Substitutions in a minibinder against an Aha1-like domain

The target was the Activator of Hsp90 ATPase homologue 1/2-like C-terminal domain-containing protein from the Rhizobium/Agrobacterium group.

Target sequence: MGAKGLGMAFSIRVDKLIQAPISRVYKAFLDEQAVVQWMQRKDFTCQPLHFDGREGGGYRIRFSSTTSDLSYVMIGEFDELVLNERIRYTERMDDPFWTARVETVIQLKPTARGTDLSIVQSGIPDTVSQEGVRLAWDECLRQLACLVEQLTESLHARTR

Starting binder: MSEPSYVSTVTITDPDGETHTYLYEGMPLEAFVAGGWTVTVDTFETTDPEVLARARRETRRLARLLRRVRRELRR

All structures and binding changes here were computed predictions, not laboratory measurements.

1. With glycine in place of Met27, tyrosine in place of Ala31 and glutamate in place of Ala63, the binder was predicted to bind far less tightly. No reliable pose emerged. Met27 had rested against target Leu70 and Ala31 against target Phe97, so lost packing or crowding may have contributed. The starting binder remained the working design.

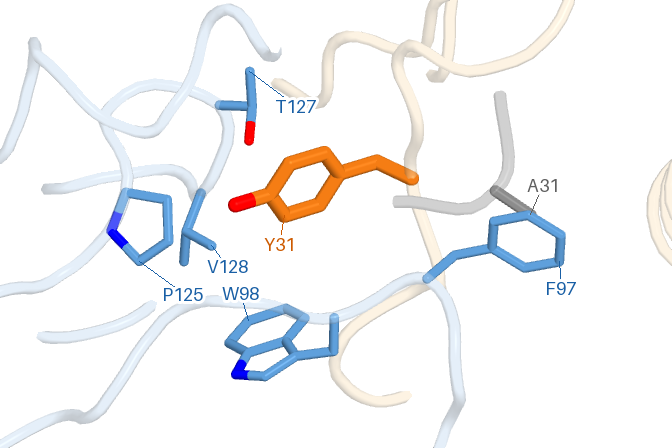
Tyrosine in place of Ala31 near target Phe97 and Trp98, with the old side chain gray, the new one orange and target residues blue. Dashes in these pictures mark polar contacts in a single prediction; a bond that most other predictions lack is treated as absent in the text.

2. Binding was evaluated for glycine in place of Val39 and asparagine in place of Arg60, which together hurt it badly in the prediction. The complex became uncertain, although Val39 had only grazed target Thr127 and Arg60 had no steady partner. Glycine may have loosened the binder's third strand.

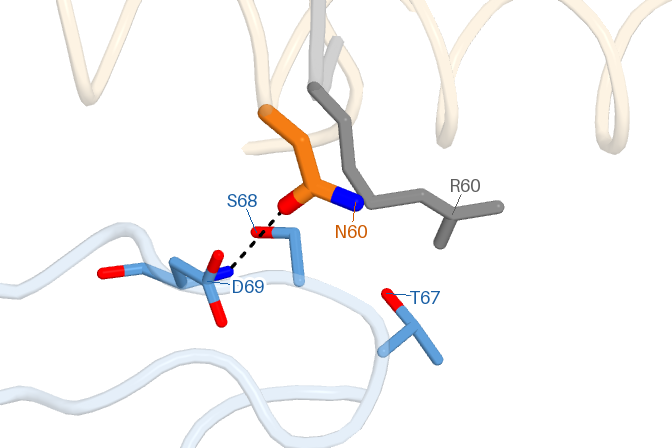
Asparagine in place of Arg60, with target Thr67, Ser68 and Asp69.

3. When tryptophan went in place of Tyr6, isoleucine in place of Pro28 and histidine in place of Thr43, predicted recognition deteriorated. Trp6 still lay against target Leu135, but Ile28 kept only target Met93, losing Tyr72. His43 lacked threonine's hydrogen bond to target Ser129. Either loss could have mattered.

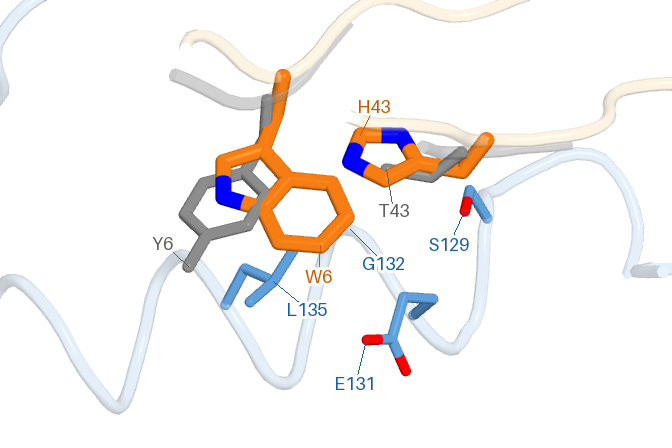
Histidine in place of Thr43 and tryptophan in place of Tyr6, with target Ser129, Glu131 and Leu135.

4. With leucine in place of Pro28 and glutamine in place of Ala63, the binder was predicted to bind more tightly, and this became the working design. Gln63's amide hydrogen-bonded to target Ser68, where alanine had made no steady contact. The pose shifted: Leu28 left target Tyr72 and Met93 and only brushed Leu70, while binder Tyr6 gained target Lys42, Asp43 and Glu139. Other contacts were lost, and neither substitution could be credited alone.

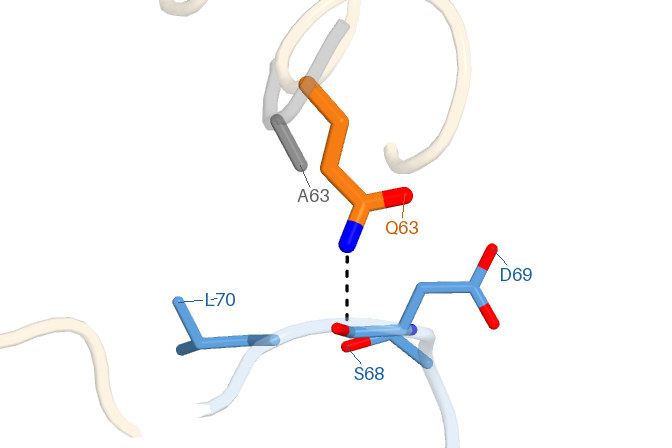
Glutamine in place of Ala63, with target Ser68, Asp69 and Leu70.

5. Arginine in place of Glu25, isoleucine in place of Thr40 and methionine in place of Arg70 greatly hurt predicted binding. The model could not settle on a pose. Glu25 had touched target Thr67, and Thr40 target Thr127. Arg70 had lain against target Phe97 and formed a salt bridge with Asp95, which neutral methionine could not reproduce.

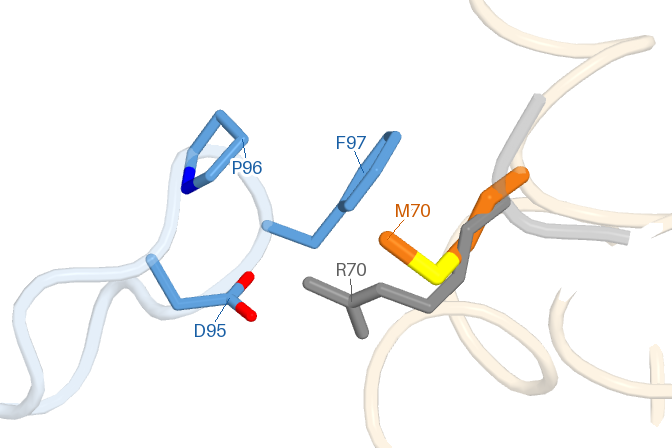
Methionine in place of Arg70, with target Asp95, Pro96 and Phe97.

6. With proline in place of Tyr24 and arginine in place of Glu30, predicted recognition deteriorated sharply. No dependable complex formed. Glu30 had sat near the like charge of target Asp95, so arginine might have seemed attractive. However, proline removed Tyr24's hydrogen bond to target Ser68 and may have disrupted the binder's second strand.

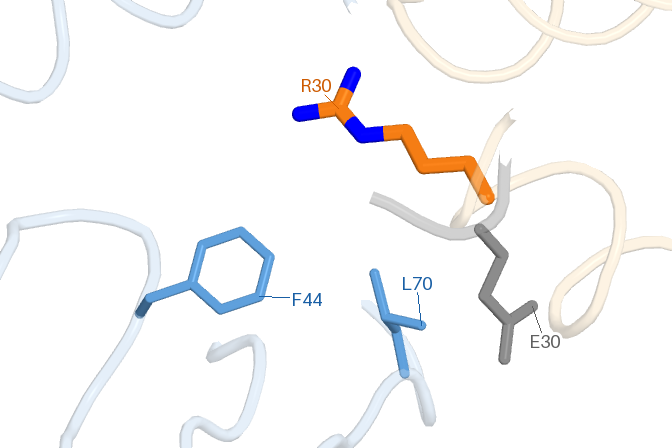
Arginine in place of Glu30, with target Phe44 and Leu70.

7. Given asparagine in place of Tyr24 and serine in place of Asp42, the binder was expected to bind much less tightly. Its placement was unresolved. Asp42 had barely reached target Ser129 and Glu131, making Tyr24 the likelier loss. Asparagine can hydrogen-bond, but lacks tyrosine's reach and ring.

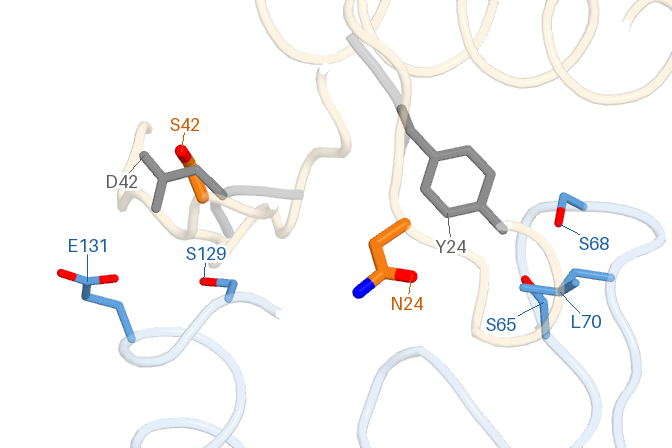
Asparagine in place of Tyr24 and serine in place of Asp42, overlaid on the earlier pose with target Ser68, Ser129 and Glu131.

8. Binding was evaluated for leucine in place of Tyr24, glutamate in place of Gln63 and threonine in place of Leu73, which hurt it severely in the model. There was no trustworthy pose. Tyr24 and Gln63 had both hydrogen-bonded to target Ser68; leucine has no polar tip, and glutamate adds a charge. Threonine also offered less nonpolar surface than Leu73 had given target Phe97.

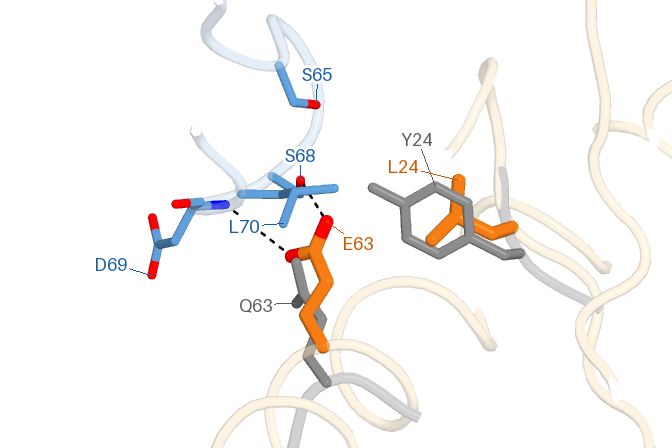
Glutamate in place of Gln63 and leucine in place of Tyr24, with target Ser68, Asp69 and Leu70.

9. When lysine went in place of Gly26, serine in place of Ala31 and glutamate in place of Val41, computed recognition fell steeply. The binder found no convincing position. Gly26 had skimmed target Asp43, Ala31 had nestled against target Thr127 and Val128, and Val41 had paired backbone to backbone with target Thr127 and Ser129. Glutamate, which favors strands less than valine does, may have weakened that pairing.

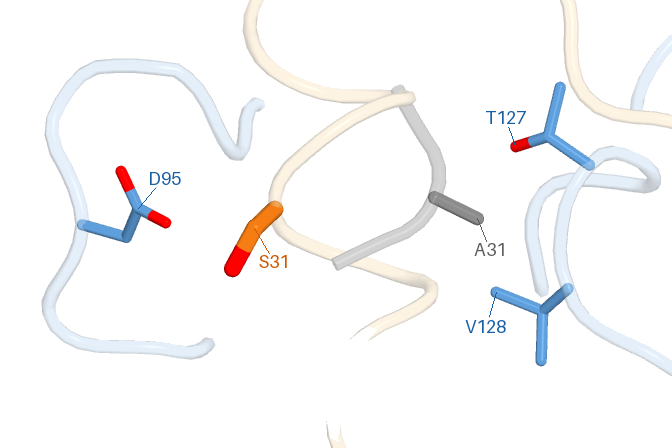
Serine in place of Ala31, overlaid on the earlier pose with target Asp95, Thr127 and Val128.

10. With threonine in place of Ala31 and leucine in place of Val41, the binder was predicted to bind far less tightly. Even these modest enlargements left the pose uncertain. Both positions faced the target's Thr127 to Ser129 stretch, suggesting a close fit there.

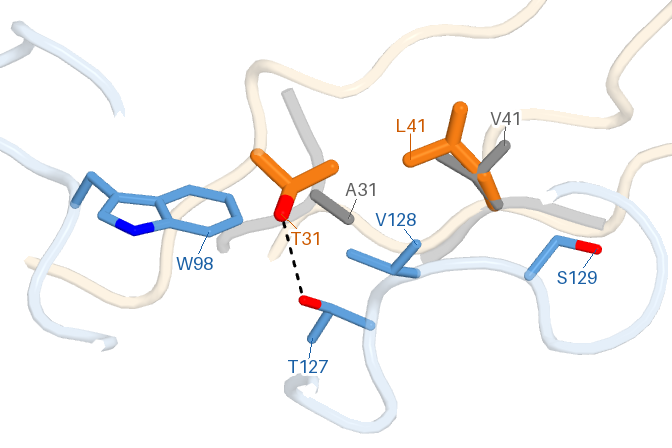
Threonine in place of Ala31 and leucine in place of Val41, with target Trp98, Thr127, Val128 and Ser129.

11. Proline in place of Tyr24, alanine in place of Val41 and lysine in place of Glu45 badly hurt computed binding. Again no pose was credible. Glu45 had touched target Leu135 and formed a salt bridge with Lys42, which lysine would tend to repel. The other substitutions altered the binder's links to target Ser68, Thr127 and Ser129, so the cause stayed unclear.

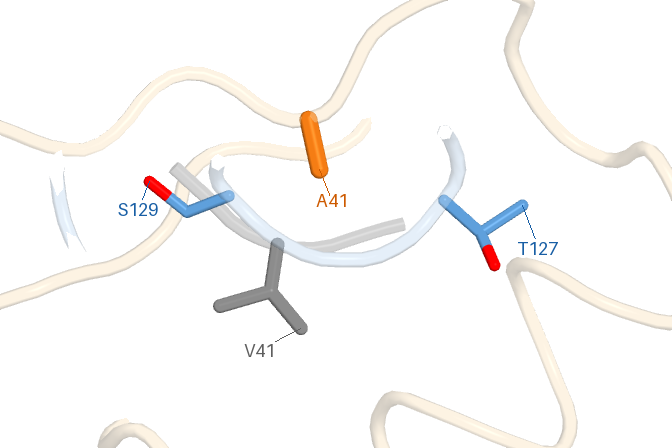
Alanine in place of Val41, overlaid on the earlier pose with target Thr127 and Ser129.

12. With aspartate in place of His20, isoleucine in place of Glu25 and leucine in place of Glu45, predicted recognition improved greatly, giving a new working design. Leu45 gave up the salt bridge to target Lys42 but offered target Leu135 a nonpolar partner. Ile25 lightly touched target Phe44, Thr67 and Leu70, while position 20 still had no steady contact. The pose shifted, with binder Ser5 hydrogen-bonding to target Asp43, and binder Tyr6 moving from target Lys42 and Asp43 to Ala136 and the Leu135 backbone. Removing charges beside nonpolar surfaces plausibly helped, though no substitution was isolated.

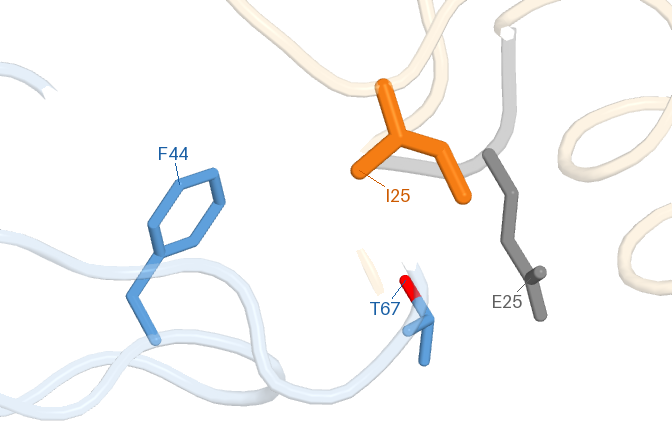
Isoleucine in place of Glu25, with target Phe44 and Thr67.

13. Given isoleucine in place of Leu28, glutamate in place of Arg56 and histidine in place of Arg70, the binder was expected to bind much less tightly. The complex was poorly defined. Leu28 had by now settled among target Tyr72, Met93, Asp95 and Trp98, where isoleucine's earlier branching may have fitted poorly. Arg56 had touched target Thr67, and shorter, mostly neutral histidine was unlikely to maintain Arg70's salt bridge to target Asp95.

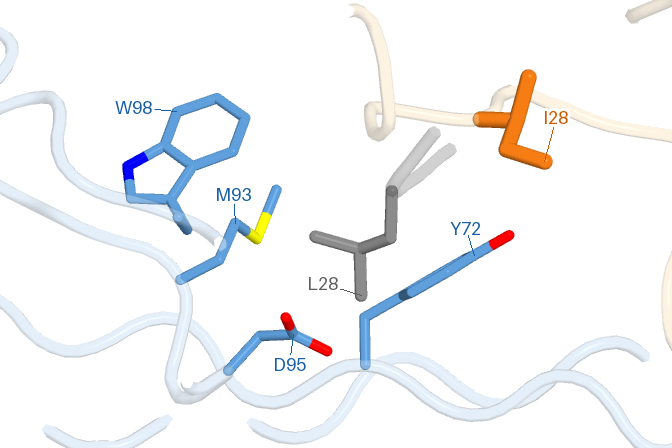
Isoleucine in place of Leu28, overlaid on the earlier pose with target Tyr72, Met93, Asp95 and Trp98.

14. Binding was evaluated for proline in place of Glu3 and lysine in place of Ile25, which hurt it greatly in the prediction. No firm pose remained. Removing Glu3 should have eased repulsion from target Glu139, but lysine may have been unwelcome near target Phe44 and Leu70. Ile25's contacts had been too light to explain much.

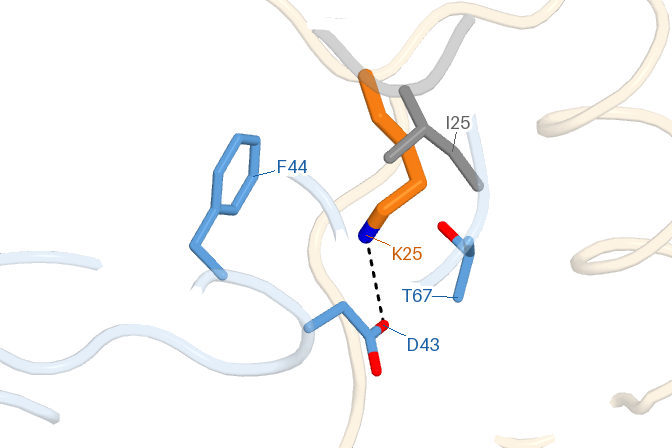
Lysine in place of Ile25, with target Asp43, Phe44 and Thr67.

15. When aspartate went in place of Gln63 and glutamine in place of Arg70, modelled recognition deteriorated sharply. Asp63 lost the contact glutamine had made with target Leu70. Gln70 stayed against target Phe97 but lost the Asp95 salt bridge, suggesting that packing alone was insufficient there, although the two losses could not be separated.

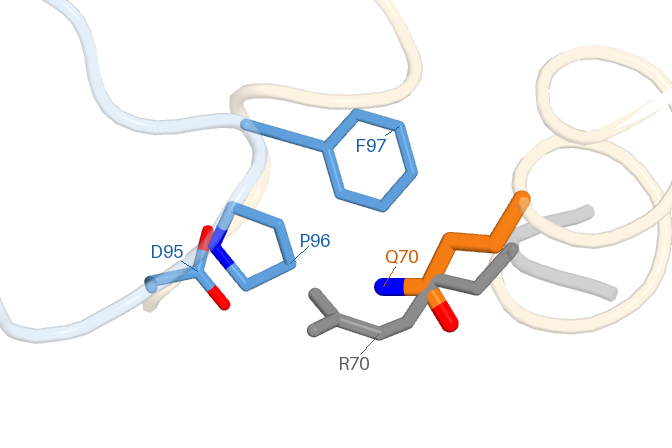
Glutamine in place of Arg70, with target Asp95, Pro96 and Phe97.

16. With valine in place of Met27 and tryptophan in place of Thr59, the binder was predicted to bind far less tightly. Met27 had lain against target Tyr72 and Met93, with a backbone hydrogen bond to Tyr72; in the shifted pose, Val27 met target Gly132 instead. Trp59 reached target Ser68 and Leu70, where threonine had only grazed Leu70, but binder Leu28 lost target Tyr72 and Asp95. The added bulk may have displaced the binder.

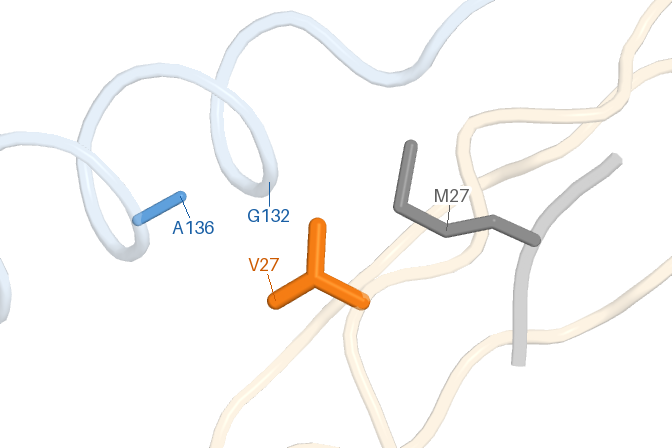
Valine in place of Met27 near target Gly132 and Ala136, with the old binder overlaid on the new pose.

17. Tyrosine in place of Glu30 and valine in place of Arg56 severely hurt predicted binding. Glu30 had touched target Phe97 and Trp98 and hydrogen-bonded to Thr127; after another pose shift, Tyr30 lay against target Met93 instead. Val56 lost target Thr67, and binder Ser5 and Met27 lost target Asp43 and Tyr72, respectively. New contacts elsewhere apparently did not compensate.

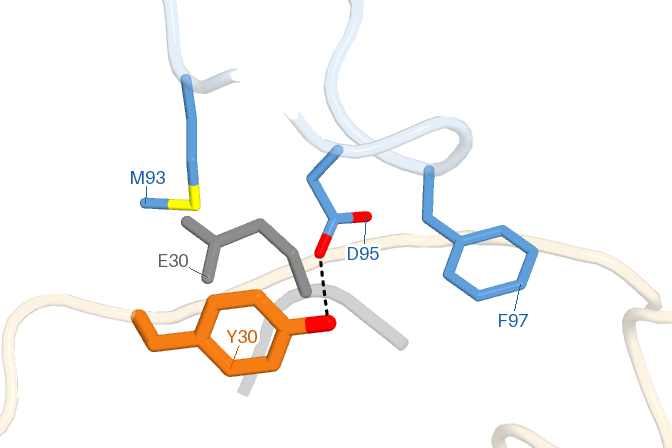
Tyrosine in place of Glu30 near target Met93, Asp95 and Phe97, with the old binder overlaid on the new pose.

18. With lysine in place of Ser5, threonine in place of Glu30 and glutamine in place of Val41, computed recognition dropped steeply. No pose could be trusted. Ser5 had hydrogen-bonded to target Asp43, and Val41 had rested on target Ser129. Threonine was probably too short to reproduce Glu30's reach to target Phe97, Trp98 and Thr127.

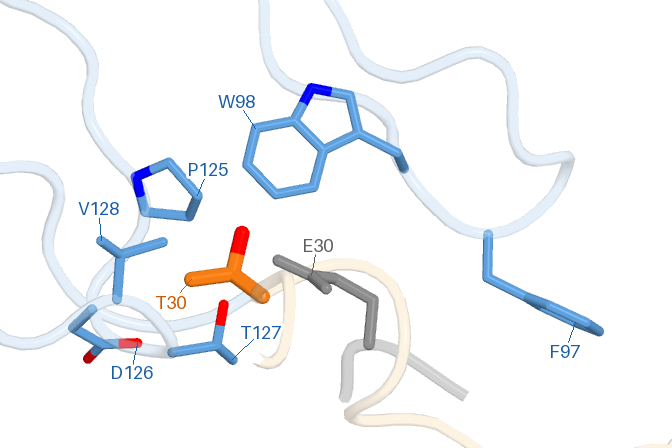
Threonine in place of Glu30, overlaid on the earlier pose with target Phe97, Trp98 and Thr127.

19. Given leucine in place of Ile25, phenylalanine in place of Leu28 and valine in place of Thr43, the binder was expected to bind much less tightly. Leu25 settled against target Thr67 and Ser68, and Phe28 added target Met74 and Val128 while losing Asp95. However, Val43 lost both the side-chain and backbone hydrogen bonds to target Ser129, and binder Met27 and Leu45 lost target Met93 and Leu135, respectively. Those losses may have outweighed the extra packing.

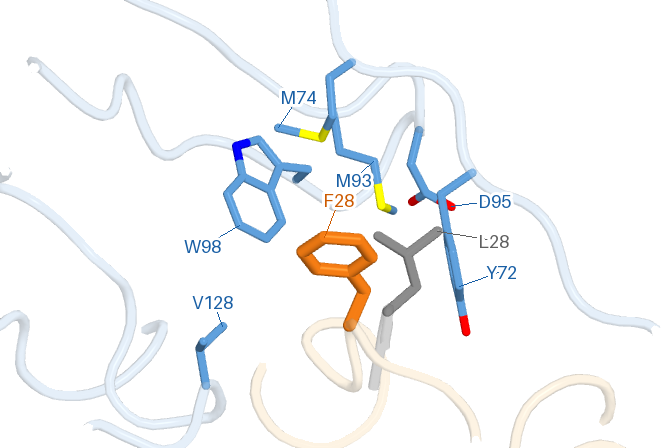
Phenylalanine in place of Leu28, with target Tyr72, Met74, Met93, Trp98 and Val128.

The best design came from step 12. It carried Asp20, Ile25, Leu28, Leu45 and Gln63, had a confidently modelled interface, and was predicted to bind far better than the start.

Final binder: MSEPSYVSTVTITDPDGETDTYLYIGMLLEAFVAGGWTVTVDTFLTTDPEVLARARRETRRLQRLLRRVRRELRR

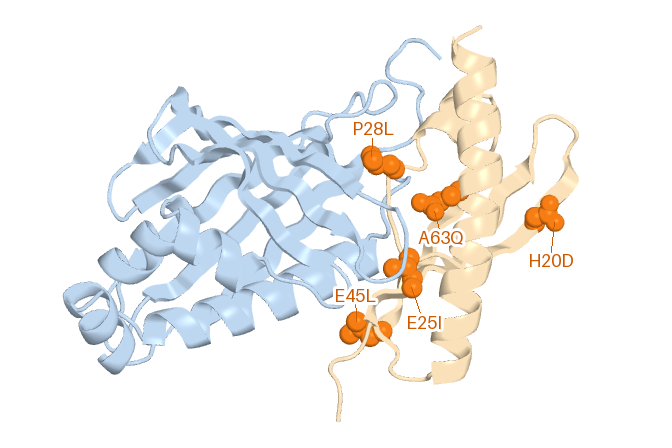
The final complex, with the target pale blue, the binder pale orange and side chains that differ from the start as orange spheres.

Since substitutions always came in groups, preferences at single positions remained inferences. The predictions favored flexible nonpolar side chains, Met27 and Leu28, against target Tyr72 and Met93. Around target Phe97 they favored small Ala31 and Ala34, nonpolar Leu73, Glu30 reaching to target Thr127, and a long, positive Arg70 pairing with target Asp95. Target Ser129 was best served by binder Val41 and the hydroxyl of Thr43, and target Leu135 by binder Tyr6 and Leu45. At the edges, binder Ser5 met target Asp43, Arg56 met target Thr67, and neutral Gln63 met target Leu70.

The predictions argued against designs that put charge at binder position 25, placed an acid at 63, enlarged Ala31, or replaced Tyr24, Met27, Glu30, Val41, Thr43 or Arg70. They also gave no support to adding bulky aromatics at the expense of existing hydrogen bonds and packing.